The target is a DUF2267 domain-containing protein from Hyphomicrobiales.

Here is its sequence: MSHRTLHTFTHHAEEAQHWVNTLCDDLDWENDKRGYHLLRAVLHTLRDWLSPDELADFSAQLPLVVRGILFEGWDPAALPVVDRAREDFFARVQAECPEDLPDFPDEEVAAVLKLIDEHIASGETREMRGALRKALQGVWPAHPAAASC

And here is our starting minibinder, 68 residues long: SAAEKFEAIALGIIIAEEIKDPKEKKELAEQIQKRADKVFAEYEDNKRYELVLRRMIDDLMKKVEAEQ

Computed backbone of the complex, before any changes:
């Protein structure tokens, strides 16, 4: 097997699948498509939520396939979020997700944010983790360990 | 469309960052920068997305320079 492009892409695909598997395990979901669509919806909501600098920094921390999902279908004319209200974040996630979600999908969003937080925490960039948590303070779970129950 | 052109730039940057050969990475990065400049000039009212992509291109070019 070549140690070139094909091996690199396989590795990145496996990493993205691991993200979806972790998310589904945390939510006790058996449907990988549901987990994938939830992940995509949260990433797309963050895309509108974060400032340009915050988004560029955030995207740099993501694995290749997950980063590709972040930019998929982005309308360059889309307006940024003006008021970072907690309810607006959840409403946007529900609107972006083709799967059925509760009216207030706080546990579902928290599971995705926990996954992102754990991924960033394993990296070298603690500054980015702090900046992301600050940008999402009204949305981010007060205690990440509590979201795992 | 503007959305398709911006997305292509984003994906190009992401792919270029994975290139291991410094010469090939530099060649693609320079092509991306030139293409992006043309697209940004064509669609001047898309500043938010443009700012994100310019930041990503700047980061890519720093990596390219460090690897030479």
């Amino acid at each position: 097997m070549s140690h070139r492009t094909l091996h690199t892409f396989t590795h990145h695909a496996e990493e993205a699948q691991h993200w979806v598997n972790t998310l589904c395990d945390d939510l006790d979901w058996e449907n990988d498509k549901r987990g994938y669509h939830l992940l995509r919806a949260v990433l797309h909501t963050l895309r509108d939520w974060l400032s340009p600098d915050e988004l560029a920094d955030f995207s740099a921390q993501l694995p290749l396939v997950v980063r590709g999902i972040l930019f998929e279908g982005w309308d360059p004319a889309a307006l940024p979020v003006v008021d970072r209200a907690r309810e607006d974040f959840f409403a946007r996630v529900q609107a972006e997700c083709p799967e059925d979600l509760p009216d207030f999908p706080d546990e579902e969003v928290a599971a995705v944010l926990k996954l992102i937080d754990e991924h960033i925490a394993s990296g070298e960039t603690r500054e980015m983790r702090g900046a992301l948590r600050k940008a999402l303070q009204g949305v981010w779970p007060a205690h990440p360990a509590a979201a795992s129950c | 469309s503007a959305a398709e052109k911006f997305e292509a730039i984003a994906l190009g940057i992401i792919i270029a960052e994975e290139i291991k050969d410094p010469k090939e990475k530099k060649e693609l990065a320079e092509q991306i920068q030139k293409r992006a400049d043309k697209v940004f000039a064509e669609y001047e009212d898309n500043k938010r997305y443009e700012l994100v992509l310019r930041r990503m291109i700047d980061d890519l070019m720093k990596k390219v320079e460090a690897e030479q």

Every structure and every change in binding here is computed by a model rather than measured.

Our first trial mutates the binder from L to Y at position 11, and as a result, predicted affinity increases. The leucine, on helix 1, only grazes target G68, whereas the tyrosine rests against it. Glycine leaves its backbone exposed, which probably suits a broad ring. This design becomes the incumbent, the best so far, on which we build.

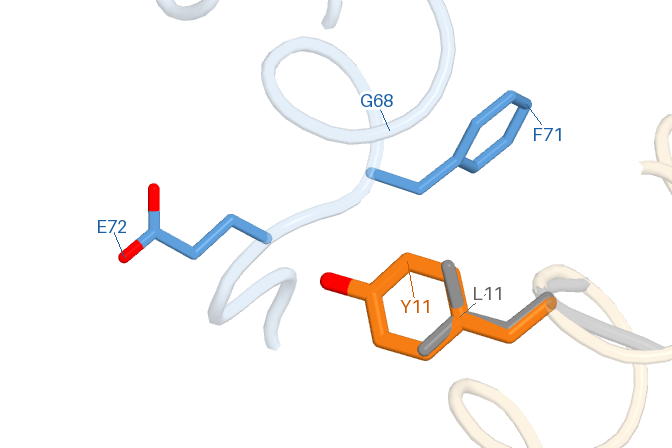
L to Y at position 11 beside target G68, F71 and E72, with the old side chain gray, the new one orange and target residues blue. Here and below, any dashes link polar atoms that lie close in one sampled model; the text follows the consensus of the predictions, so the two can differ.

Next come I to Y at position 14, R to H at 48 and M to Q at 56. Modelled with the target, this variant is seemingly a far weaker binder. In the incumbent, I14 lies against target L64 and R67, R48 hydrogen-bonds to the backbone of target R47 and L50, and M56 meets target F71. The variant cannot be placed reliably, and we cannot single out one mutation.

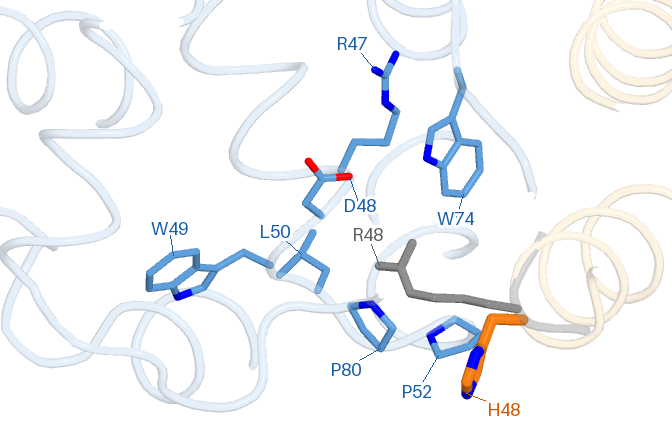
R to H at position 48, overlaid on the incumbent's pose near target R47, D48 and L50.

When we introduce Y to H at position 11 and M to G at 56, predicted binding declines sharply. Both original side chains touch the target, at G68 and F71 respectively, and no trustworthy complex emerges without them. Glycine may also loosen helix 3. We keep the incumbent.

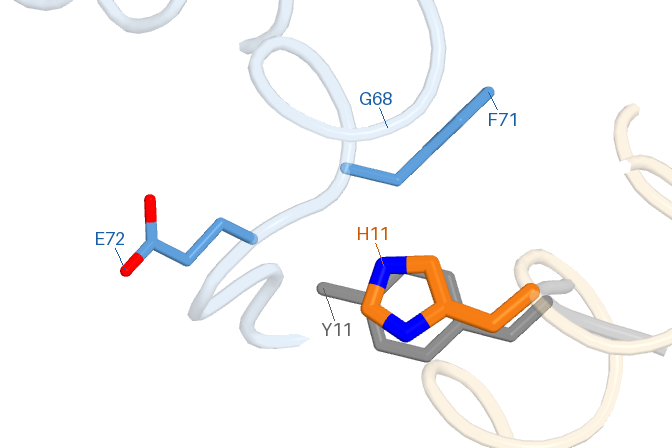
Y to H at position 11, with target G68, F71 and E72.

As a result of the next mutation, E to R at position 7, computed affinity decreases. The glutamate touches target E72 and hydrogen-bonds to the backbone of G73; the arginine lies along target G73 and W74, bonding to the latter's backbone. Binder Y49 gains hydrogen bonds to the target backbone, but it and binder V52 leave target F71, which may outweigh the gains in this setting.

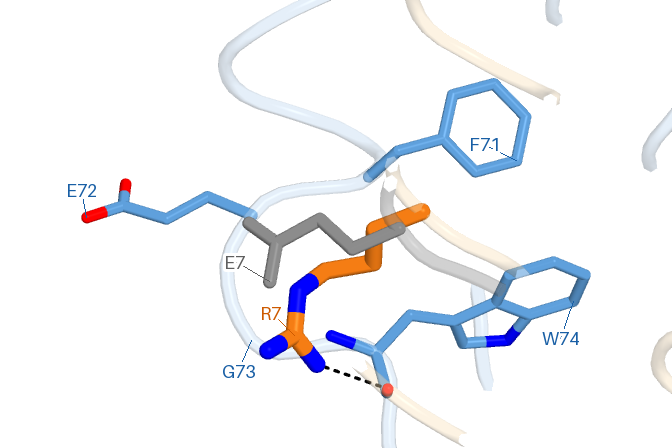
E to R at position 7, alongside target F71 through W74.

The variant with Y to F at position 49, on helix 3, appears weaker in the model. Without its hydroxyl, the ring still meets target W74 and P76 but loses F71. That lost packing may be the cost here, and the incumbent stays.

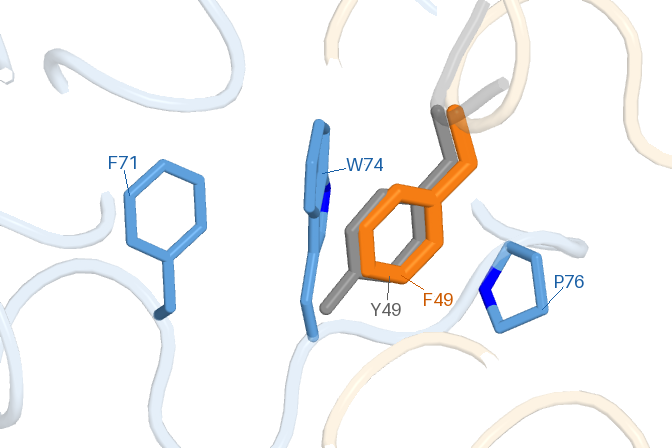
Y to F at position 49, among target F71, W74 and P76.

When E to D at position 17 and R to H at 55 enter the incumbent, predicted binding improves. The shorter acid keeps the salt bridge to target R67. The histidine replaces salt bridges to target D53 and D57 with hydrogen bonds and nestles against D53 and A56, while binder I14 gains target F71. Shorter side chains may allow a closer fit, though we cannot divide the credit. We carry both forward.

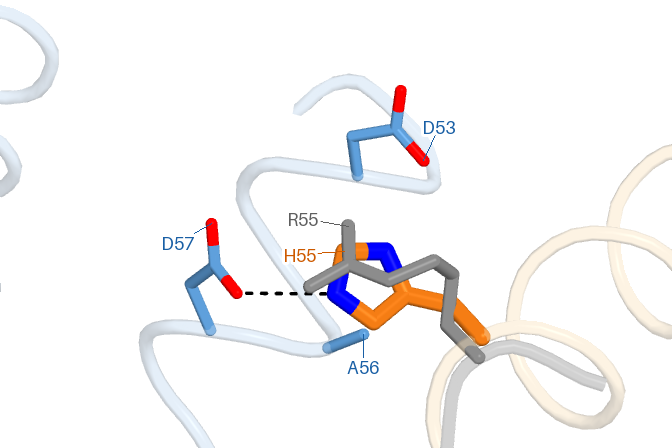
R to H at position 55, facing target D53, A56 and D57.

With Y to V at position 49 and M to Q at 56, predicted affinity drops steeply. The incumbent's tyrosine covers target W74 and P76, and its methionine covers target A56 and F71. A smaller residue and a more polar one plausibly serve this greasy surface poorly, but we have no dependable structure to check.

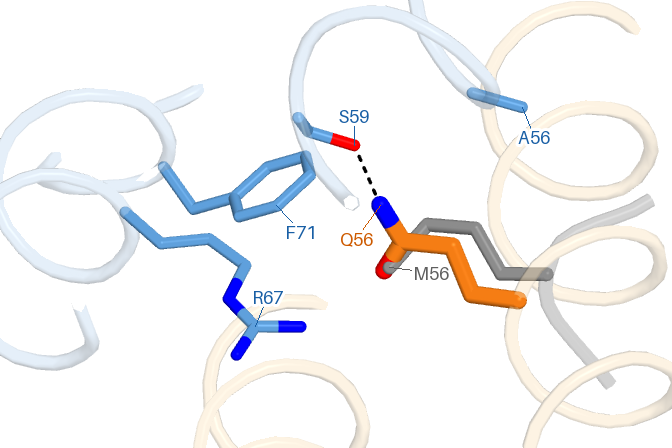
M to Q at position 56, near target A56, S59, R67 and F71.

Now take N to W at position 46 with Y to L at 49. The modelled variant looks much weaker. Binder N46, in a loop, and Y49 both lean on target P76 beforehand; afterwards, the binder's placement is uncertain. Added bulk in the loop or a poor fit for leucine could be responsible.

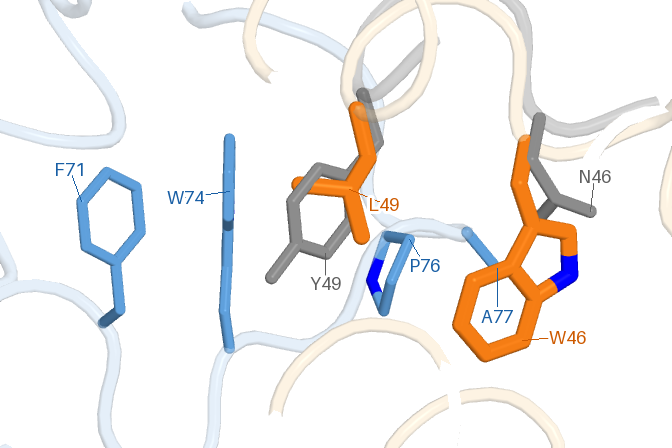
Y to L at position 49 and N to W at 46, around target W74 and P76.

When we introduce D to S at position 17, computed binding declines. The salt bridge to target R67 becomes a hydrogen bond from a neutral side chain. Binder E18 picks up a bridge to that arginine, apparently without making up the difference, so we keep the aspartate.

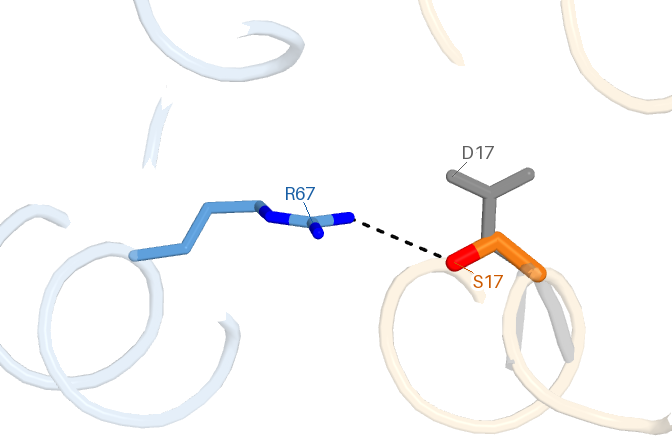
D to S at position 17, opposite target R67.

The next trial combines R to Y at position 48, Y to Q at 49 and H to R at 55, and predicted affinity decreases. The new tyrosine preserves the backbone hydrogen bonds to target R47 and L50, the glutamine adds others to target D75 and P76, and the arginine restores its salt bridges. Elsewhere, binder Y11 loses a backbone hydrogen bond to target G68, and binder V52 leaves target A56. These mixed changes do not clearly explain the decline.

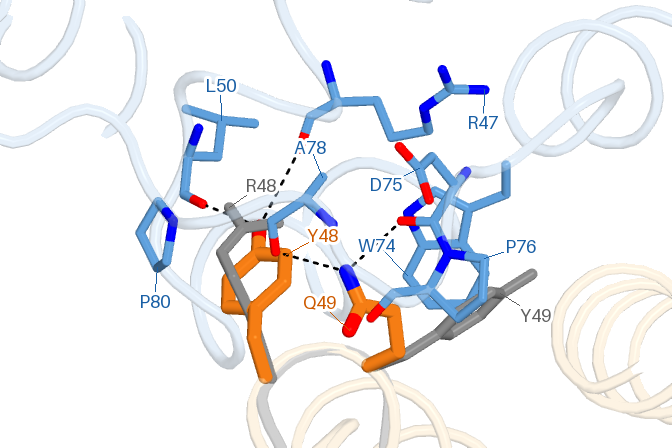
R to Y at position 48 and Y to Q at 49, with target R47, L50, W74, D75 and P76.

Now consider A to G at position 3, E to R at 7 and Y to F at 49. Modelled in the complex, this variant is seemingly a stronger binder, and it becomes the incumbent. Where alanine presses on target P76, glycine just brushes W74 through P76. The arginine again shifts a backbone hydrogen bond from target G73 to W74, and the phenylalanine adds target D75 to the ring's contacts. Binder F6 now reaches target W74, while binder Y11 gains target F71 and a hydrogen bond to the backbone of E72.

Remember that the mutations at 7 and 49 each lose on their own. Perhaps glycine lets helix 1 settle differently, but positions 17 and 55 have also changed since then, so its role is not isolated.

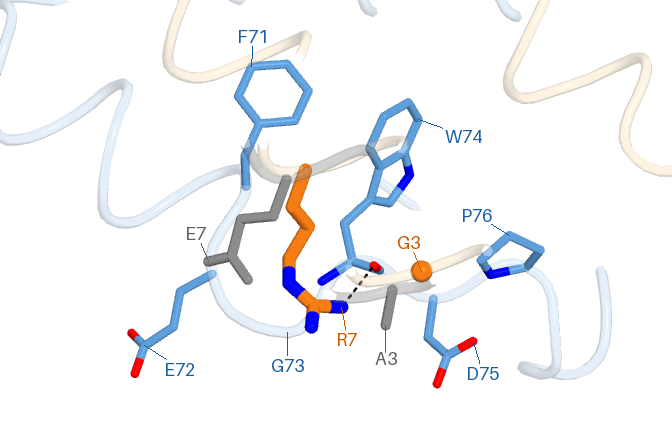
E to R at position 7 and A to G at 3, along target F71 through P76.

When G to I at position 3 and F to Y at 49 go into this incumbent, predicted binding falls a long way. The isoleucine sits on target P76, and the tyrosine gives up target D75. Binder F6 loses target W74, and binder A10 and Y11 lose target F71, as though helix 1 were being propped away.

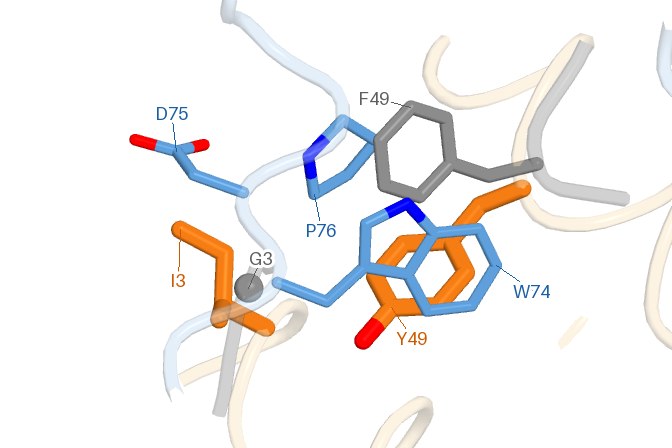
F to Y at position 49 and G to I at 3, beside target W74, D75 and P76.

As a result of F to W at position 49 and L to E at 51, computed affinity decreases greatly. The larger ring reaches target R47 and L55, but binder V52 loses target W74. The glutamate keeps leucine's contact with target P52 while bringing a negative charge close to target D53. Crowding, repulsion or both could be at work.

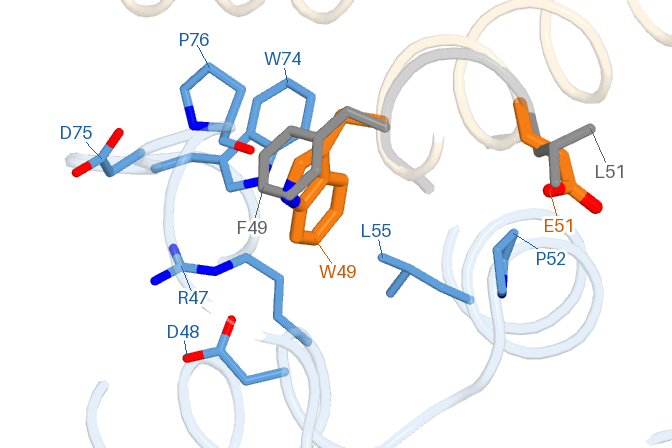
F to W at position 49 and L to E at 51, with target R47, P52, L55 and W74.

The variant with A to R at position 2 and G to V at 3 also appears far weaker in the model. The alanine only skims target P76, and the arginine finds no lasting partner. The valine bears on target P76, and binder F6 again loses target W74. The resemblance to isoleucine suggests there is little room at position 3.

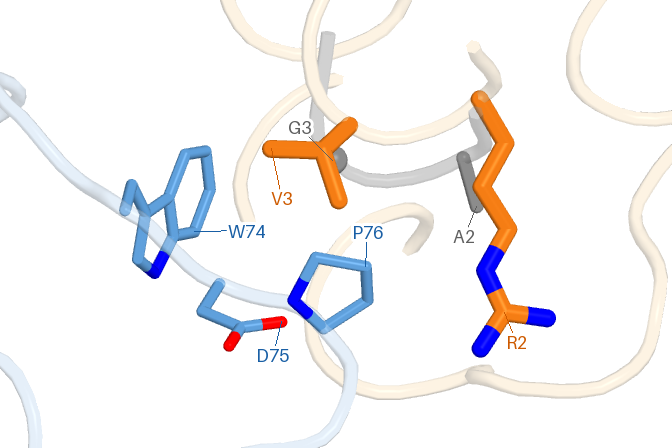
G to V at position 3 and A to R at 2, near target W74, D75 and P76.

When we introduce L to K at position 53, predicted binding declines severely. This leucine on helix 3 sits against target W74, and with lysine the model finds no convincing arrangement. The likely reason is the cost of burying a charge in a nonpolar contact.

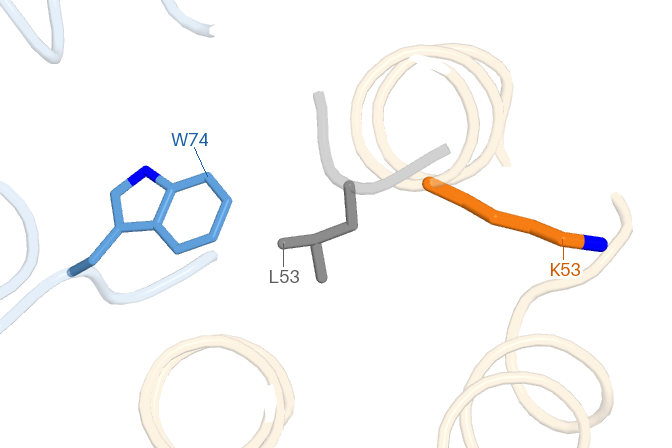
L to K at position 53, overlaid on the incumbent's pose beside target W74.

With N to W at position 46 alone, expected affinity decreases. Either side chain touches target P76, but with tryptophan present, binder F6 loses target W74 and P76. The large ring may crowd this corner.

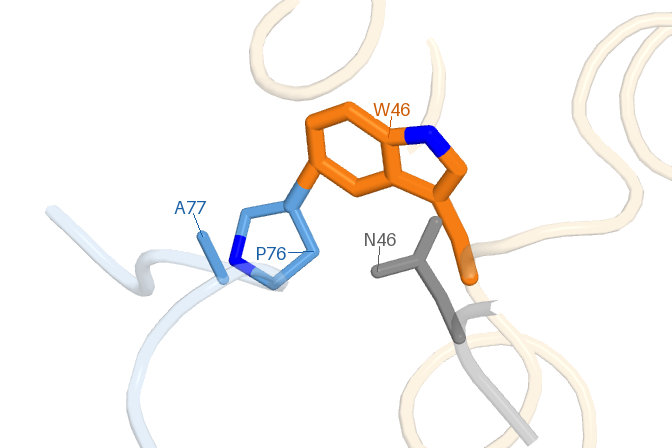
N to W at position 46, next to target P76 and A77.

The variant with N to L at position 46 and F to M at 49 is, as modelled, seemingly little different as a binder, so the incumbent stays. The leucine keeps target P76, and the methionine keeps target W74 and P76 while dropping D75. Binder F6 loses target W74 and P76 here too, so its lost contacts cannot alone explain the earlier declines.

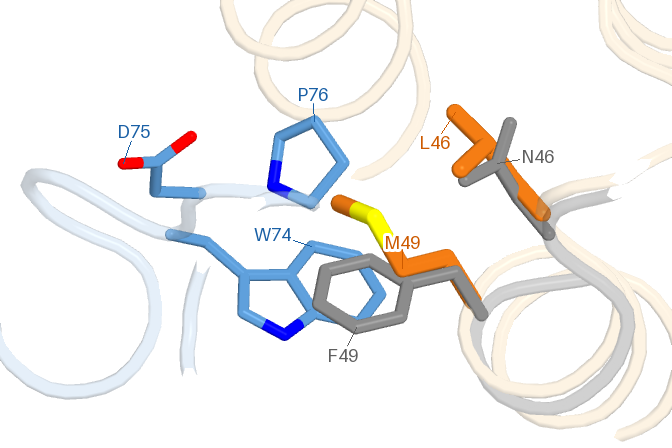
F to M at position 49 and N to L at 46, with target W74, D75 and P76.

That leaves our best design, carrying G3, R7, Y11, D17, F49 and H55. It is predicted to bind far better than the start, through a confidently modelled interface.

Here is its sequence: SAGEKFRAIAYGIIIADEIKDPKEKKELAEQIQKRADKVFAEYEDNKRFELVLRHMIDDLMKKVEAEQ

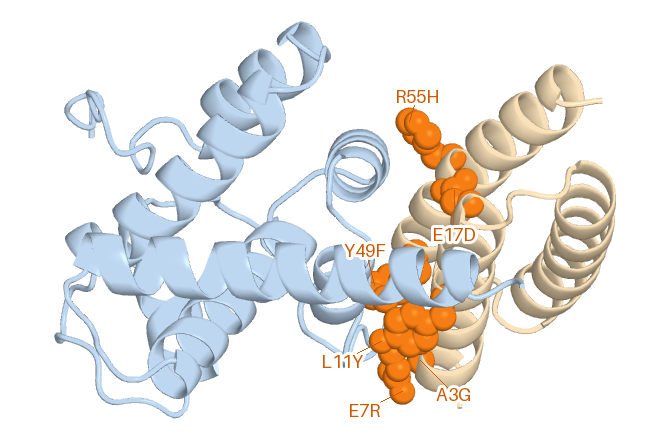
The whole final complex, with the target pale blue, the binder pale orange and side chains that differ from the start as orange spheres.

So what does this target want? The predictions favor nonpolar cover for its F71, W74 and P76, supplied by binder F6, A10, Y11 and I14 on helix 1 and F49, V52, L53 and M56 on helix 3. Single mutations support tyrosine at 11 and leucine at 53. Around that core, the predictions favor an acid at 17 facing target R67, tested together with histidine at 55 facing target D53 and D57. Binder R7 and R48 hydrogen-bond to the target's backbone.

They disfavor lysine at 53 and tryptophan at 46. Combined mutations also caution, less directly, against branched residues at 3, an acid at 51, and glutamine or glycine at 56. And they favor keeping binder G3, R7 and F49 as a set, since R7 and F49 come out ahead only in that company.